The target was the pyridoxamine 5'-phosphate oxidase putative domain-containing protein.

Target sequence: MSENLNDPVEELTLETCWELLRGSSLGRIAVSFQGEPEISPVNFIAVGDRLLLRTSQGTKLLKLTINDKVALETDSVGTHIAWSVVVKGTARVIDSQKEIFEADQLPLKPLIPTLKYVWVEITPTEVSGRRFRLAPEPERY

Starting minibinder: QNPADRVTPSMVAYVIDETRSRVENEGFSAAEVREQFRAIVLIYKNVIDDVDLSDEERRRIKRELKRYIRWLFERLAALGGADEEDRRFFREVQ

Structure prediction before any mutation:
């Protein structure tokens, strides 16, 4: 299978999406409550085929008990290449002592200091991504 | 702080009413009740981090969540699903 090297936009394979997810730690999580979308920044870590995140935001946690459908997006913009990966899935509060202990060993550190967190696991139902080859805008005249 | 990010007594009451209705009316298994029970316990223990709560609102919300936690635990036990870890979760909020 060959790539079109002149195409400025490439759809990523699932394997590449997961490589990018494993190399990332900051994203945005989207939740929905009573038909209203809400999006907020989150630190996450990819573990196997799951995503884990920590949050102390009570509003987000309460909304997830009613509607567990979520999306998570992460991206990077460099000089010549940009990419974005979107994960759609379902969220579950990690709720056993064994799972909590194991999650607490992960090298995830929050960007916003707080004393308490709840771990949330996202089970993906759809993972997709795109890579963009960046170039200067053509000159006018 | 953004008011849309604030936990309020009315939001908590709505979540309790909605989730309790589902547990009662949708034939939740013991595993499904356990998941709800443990999630609410963990939210109870960490909801204090919401800095927009007045002391009165915090006390009211905690009282309502604690009552709901007891209801969920009793339901889980009635389904024959409460294990020692579930009992530990329950004791932690007493």

Every structure and binding effect here was computed rather than measured.

## Variant 1: R22H

With R22H, predicted binding deteriorated sharply versus the starting design. In binder helix 1, Arg22 had rested against target Ile66 and hydrogen-bonded to its backbone. Histidine may be too short to do that job, but the variant could not be placed reliably on the target.

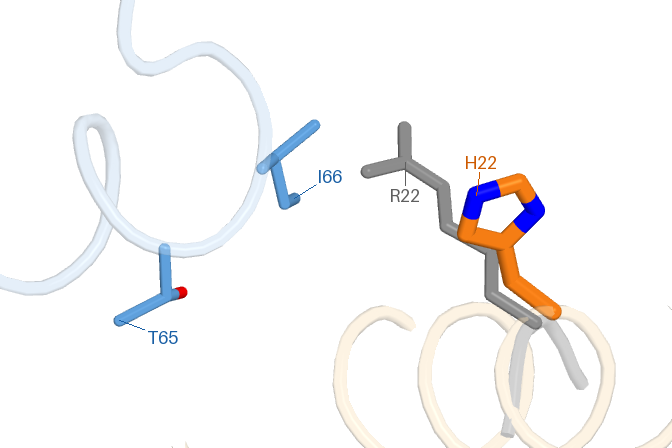
R22H overlaid on the earlier pose, with the old side chain gray, the new one orange, and target Thr65 and Ile66 blue. Throughout, dashed lines are the polar contacts of just the one model drawn; the discussion ignores those that don't recur across predictions.

## Variant 2: N46R

N46R versus the current lead, still the starting design: the predicted advantage went to the lead. Asn46, in binder helix 2, only grazed target Lys116, Tyr117 and Val118. Arginine hydrogen-bonded to the backbone of target Ser56, but binder Met11, Glu85 and Arg88 each lost a contact, perhaps the price of accommodating it.

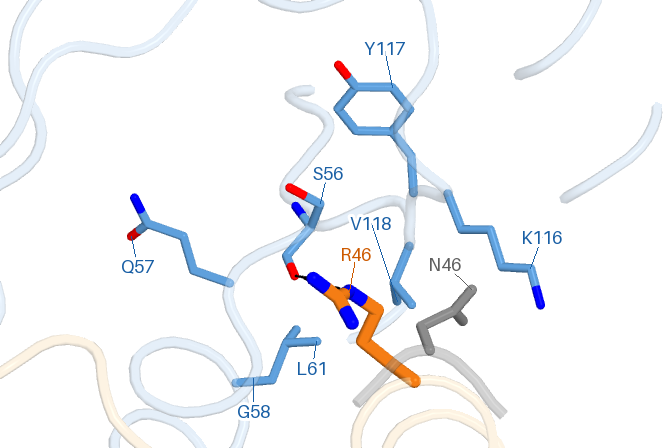
N46R with target Ser56, Lys116, Tyr117 and Val118.

## Variant 3: D5T/R38S

Introducing D5T/R38S greatly decreased predicted affinity. The binder's loop residue Asp5 had made a backbone hydrogen bond to target Thr59, while Arg38 in helix 2 bonded to the backbone of target Asp95. No dependable pose emerged, and the two replacements' effects could not be separated.

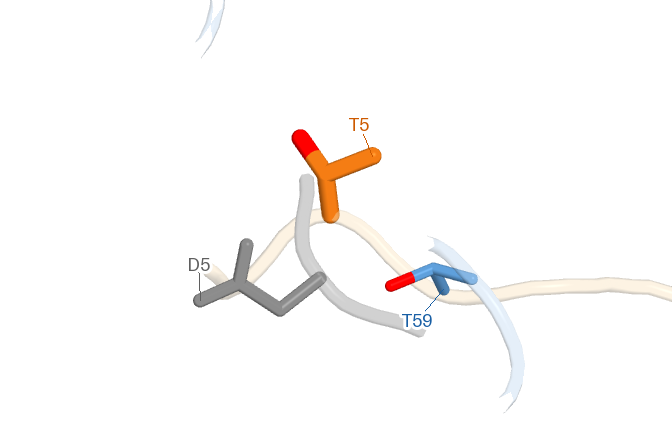
D5T overlaid on the earlier pose, beside target Thr59.

## Variant 4: V7L

With V7L swapped in, the binder was predicted to bind much like the current lead. Its loop residue Val7 had nestled against target Gly58, Thr59 and Leu62. Leucine exchanged that packing for a backbone hydrogen bond to Thr59, apparently an even trade, and was not kept.

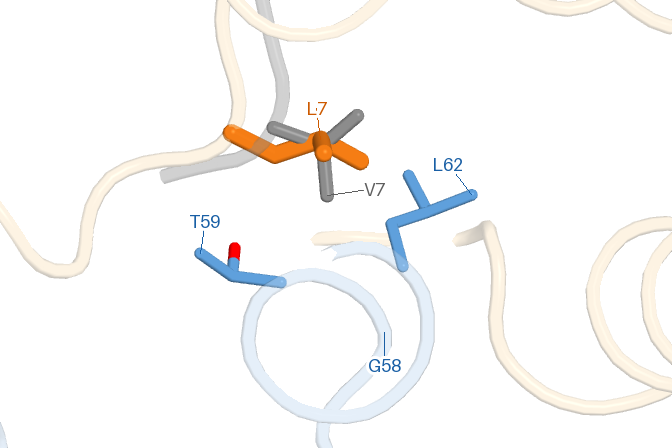
V7L with target Gly58, Thr59 and Leu62.

## Variant 5: E35H

With E35H, predicted binding improved over the current lead. Glu35, in binder helix 2, had leaned on target Arg92. Histidine kept that contact, added target Val93 and hydrogen-bonded to target Asp95. A ring able to donate a hydrogen bond plausibly suited this acidic neighbor better than a carboxylate did. Although binder Leu42 and Arg88 lost contacts, E35H was carried forward.

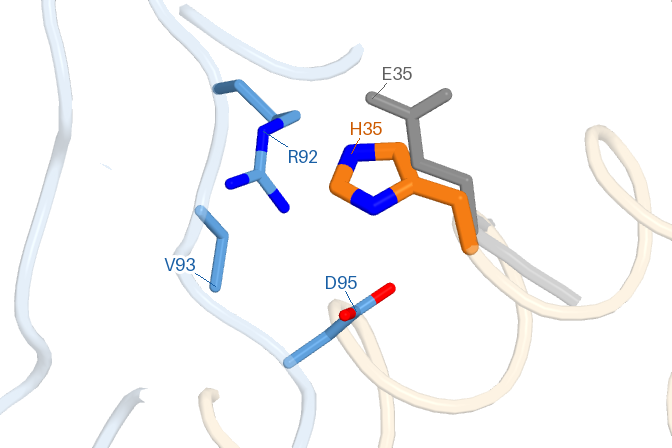
E35H with target Arg92, Val93 and Asp95.

## Variant 6: Q36I

Q36I versus the current lead: a large predicted advantage to the lead. Gln36, in binder helix 2, only brushed target Thr65, and isoleucine made no lasting contact. Binder Met11 and Leu42 lost packing elsewhere, but the contacts did not readily explain so large a drop.

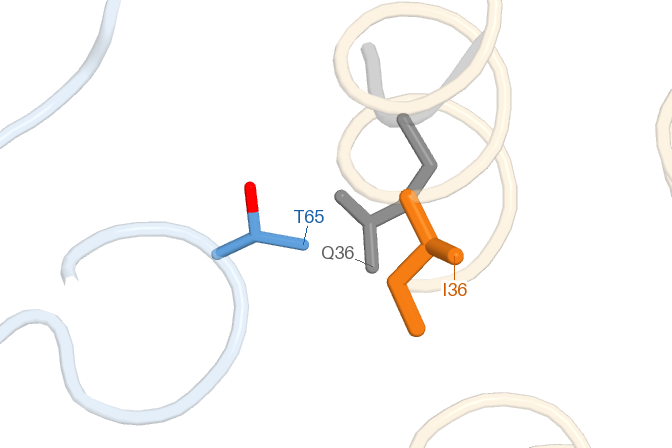
Q36I beside target Thr65.

## Variant 7: F89R

Introducing F89R into binder helix 4 decreased predicted affinity. Phenylalanine had scarcely reached target Asp95, whereas arginine hydrogen-bonded to its backbone. However, binder Arg38 lost its own bond to that backbone, suggesting that the arginines competed, and binder Arg22 lost its packing against target Ile66.

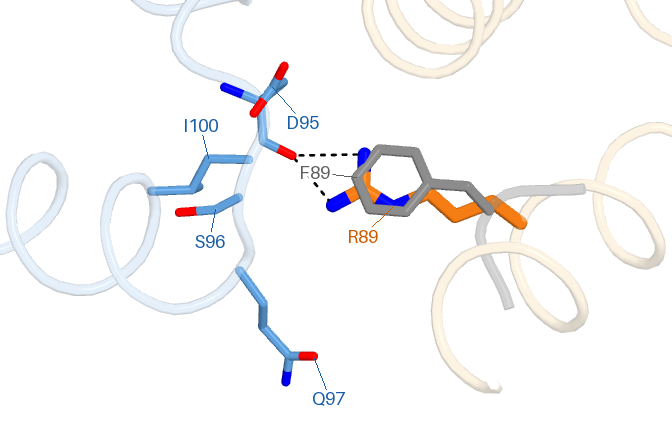
F89R with target Asp95, Ser96, Gln97 and Ile100.

## Variant 8: A39T

Swapping in A39T gave a stronger predicted binder, which became the current lead. At this helix 2 position, alanine and threonine both lay against target Val93. The slightly larger side chain may have fitted more snugly, though no new contact accounted for the gain.

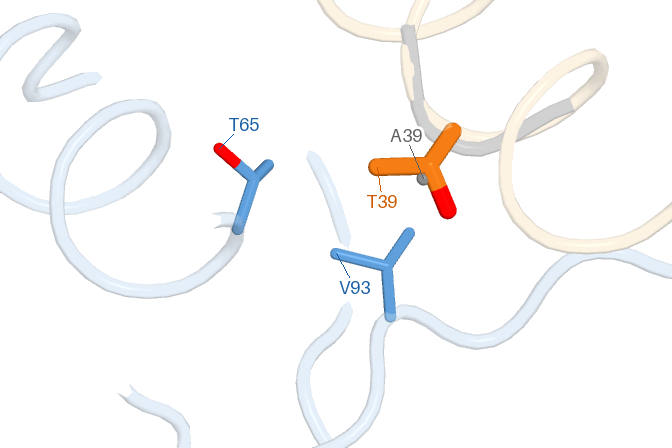
A39T with target Thr65 and Val93.

## Variant 9: V47R/F89R

With V47R/F89R, modelled binding fell far below the current lead's. Binder Val47, in helix 2, had skimmed a patch including target Leu61 and Val118, where arginine found no stable partner. Binder Arg89 again bonded to the backbone of target Asp95, while the salt bridge from binder Asp49 to target Lys116 disappeared. F89R alone had cost less on an earlier lead, so V47R probably added harm.

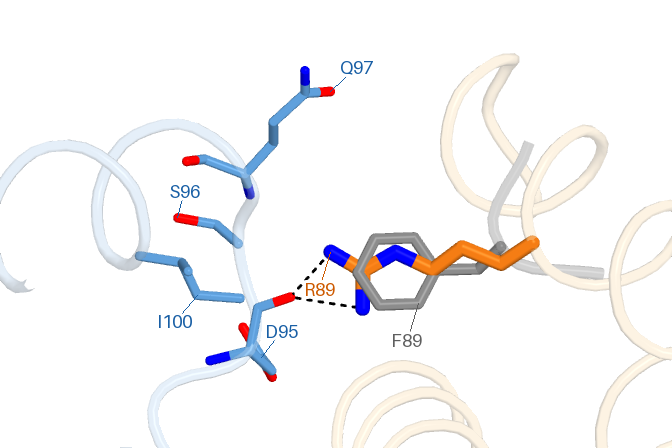
F89R in the double variant, with target Asp95, Ser96, Gln97 and Ile100.

## Variant 10: R22L/H35K

R22L/H35K versus the current lead: the predictions heavily favored the lead. Binder Leu22 lost arginine's hold on target Ile66. Binder Lys35 hardly met target Arg92 and Asp95, giving up histidine's packing and hydrogen bond. Either loss could have driven the result.

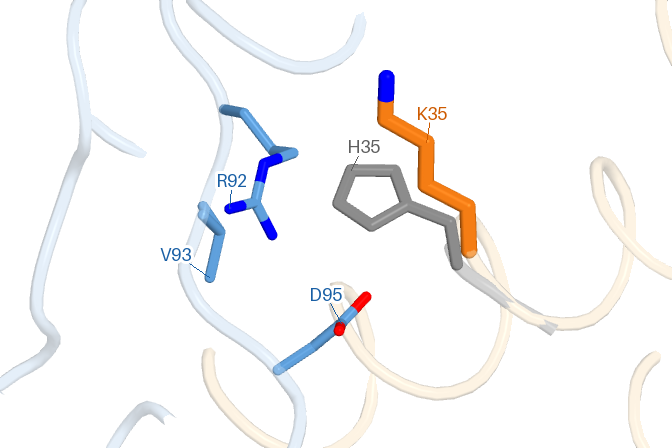
H35K with target Arg92, Val93 and Asp95.

## Variant 11: R88E

Introducing R88E into binder helix 4 left predicted affinity about unchanged, and the current lead stayed. Arginine's hydrogen bond to target Gln97 gave way to a glancing contact. Since even charge reversal was tolerated, that bond probably contributed little.

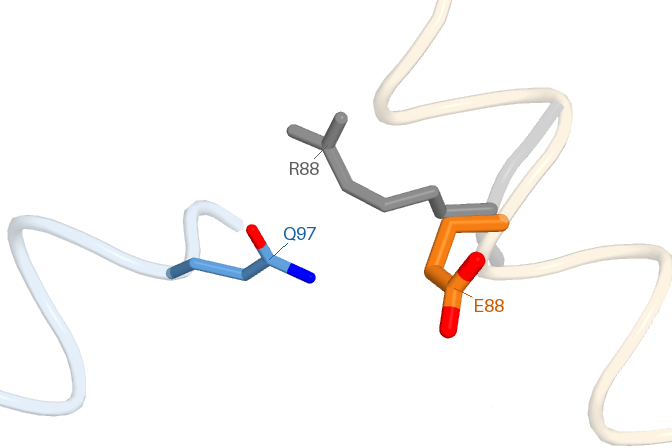
R88E beside target Gln97.

## Variant 12: R22W

With R22W swapped in, expected binding resembled the current lead's, and arginine stayed. Tryptophan lost the hydrogen bond to the backbone of target Ile66 but preserved the packing. Set beside the histidine result, this suggested that enough size to reach Ile66 mattered more than the bond.

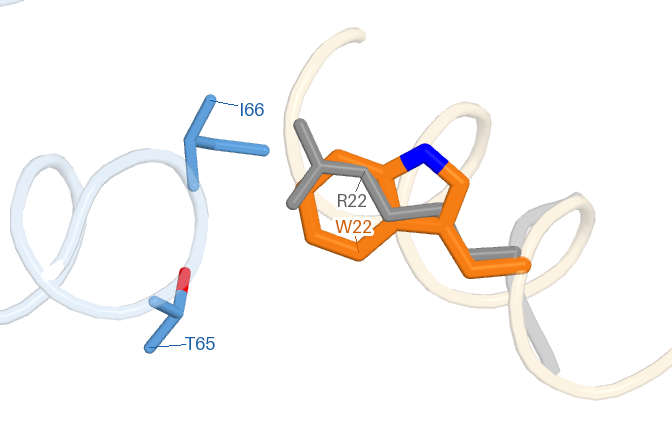
R22W with target Thr65 and Ile66.

## Variant 13: D5H

With D5H, predicted binding held steady versus the current lead. Binder Asp5 had sat near another negative charge, target Glu38, and histidine packed against that residue instead. The apparent repulsion may have been mild in this loop, and the replacement was not kept.

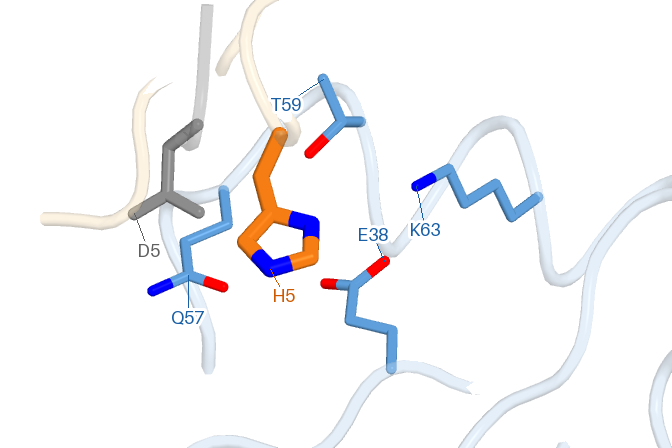
D5H with target Glu38, Gln57, Thr59 and Lys63.

## Variant 14: R38N

R38N versus the current lead: the computed advantage lay with the lead. Asparagine still touched and hydrogen-bonded to target Asp95, but no longer through the target's backbone. New hydrogen bonds appeared elsewhere, while binder His35 left target Val93 and binder Asp49 lost its salt bridge. Arginine's reach and positive charge probably suited this acidic site better.

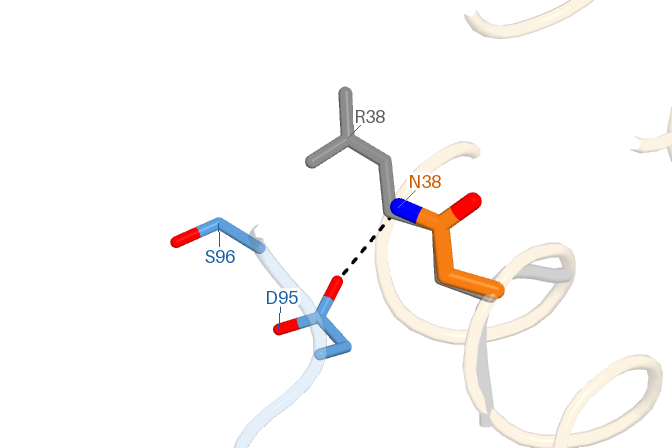
R38N with target Asp95 and Ser96.

## Variant 15: I40F/N46L

Introducing I40F/N46L into binder helix 2 increased predicted affinity, and both replacements were carried forward. Ile40 had made no consistent contact, whereas phenylalanine reached target Thr65. At position 46, packing shifted from target Tyr117 to Ser56 and Lys116. Added nonpolar surface may have helped, since even threonine and lysine offer carbon to pack against, but neither replacement was tested alone.

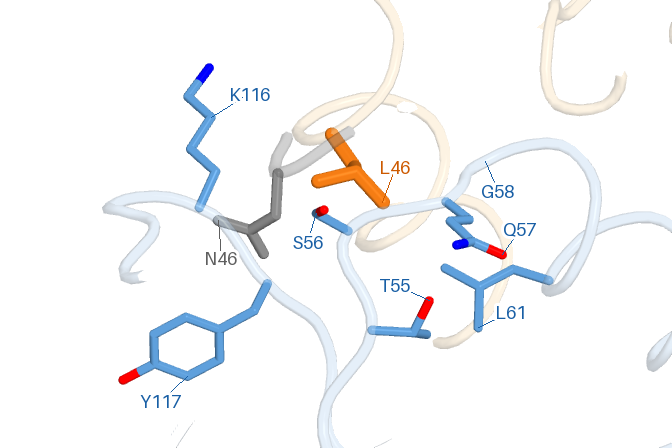
N46L with target Ser56, Lys116 and Tyr117.

## Variant 16: R38N/L46Y

Swapping in R38N/L46Y produced a much weaker predicted binder. Binder Asn38 again lacked the bond to the backbone of target Asp95. Binder Tyr46 spread across target Lys116, Tyr117 and Val118, bonding to the Tyr117 backbone, but binder Lys45 and Glu85 lost their hydrogen bonds. The drop exceeded that of R38N alone on the previous lead, hinting that tyrosine's bulk also hurt.

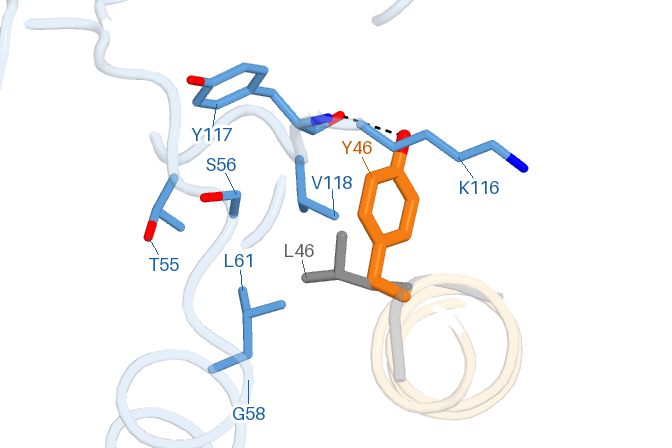
L46Y with target Ser56, Lys116, Tyr117 and Val118.

## Variant 17: T39K

With T39K, predicted binding deteriorated versus the current lead. Lysine kept the contact with target Val93 and reached target Thr65, which gained contacts with binder Val15 and Arg22 but lost binder Thr19. A long, charged side chain may have fitted poorly where compact threonine had sufficed.

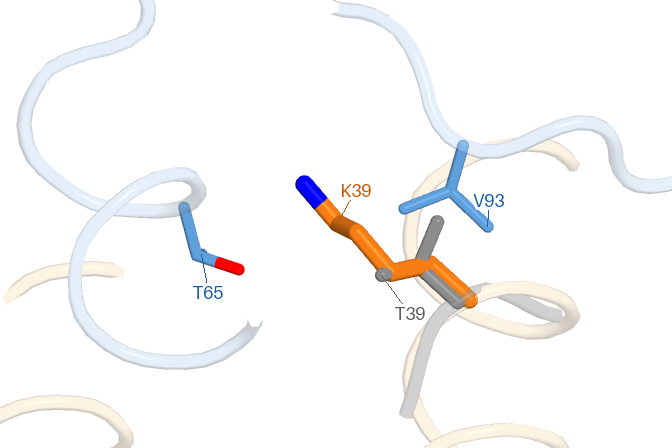
T39K with target Thr65 and Val93.

## What this target wants

The best design carried E35H/A39T/I40F/N46L. It was predicted to bind far better than the start, with a confidently modelled interface.

Final sequence: QNPADRVTPSMVAYVIDETRSRVENEGFSAAEVRHQFRTFVLIYKLVIDDVDLSDEERRRIKRELKRYIRWLFERLAALGGADEEDRRFFREVQ

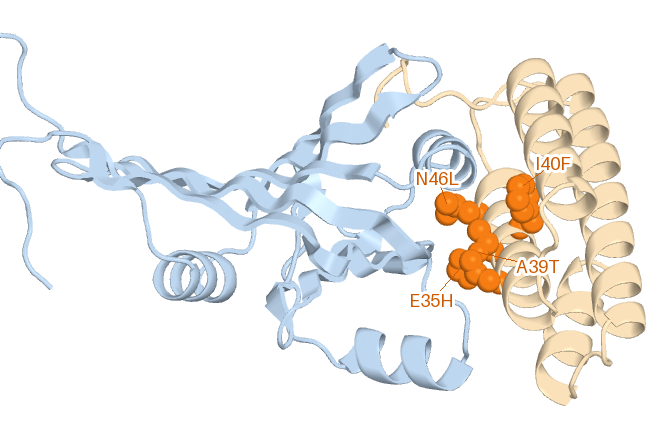
The final complex, with the target pale blue, the binder pale orange and the side chains changed from the start as orange spheres.

The predictions favored a binder that covered the target's Thr59 to Ile66 helical stretch with largely nonpolar side chains: Val7, Met11, Val15, Phe40 and Ile43. Binder position 22 did best with a large residue, arginine or tryptophan, that reached target Ile66.

All the predicted gains came from binder helix 2. Facing target Arg92 to Asp95, the preferred residues were a hydrogen-bonding histidine at 35, a long, positive arginine at 38 and a compact threonine at 39. Hydrophobic Phe40 and Leu46 were favored as a pair, and nearby binder Asp49 formed a salt bridge with target Lys116. Binder positions 5, 7 and 88 tolerated the single replacements tried.

The predictions argued against shortening binder Arg38, or placing histidine at 22, isoleucine at 36, lysine at 39, or arginine at 46 or 89. Arginine at 47 and tyrosine at 46 were suspect too, though tested only in pairs. A new hydrogen bond repeatedly came with losses elsewhere, so each replacement was best judged across the whole interface.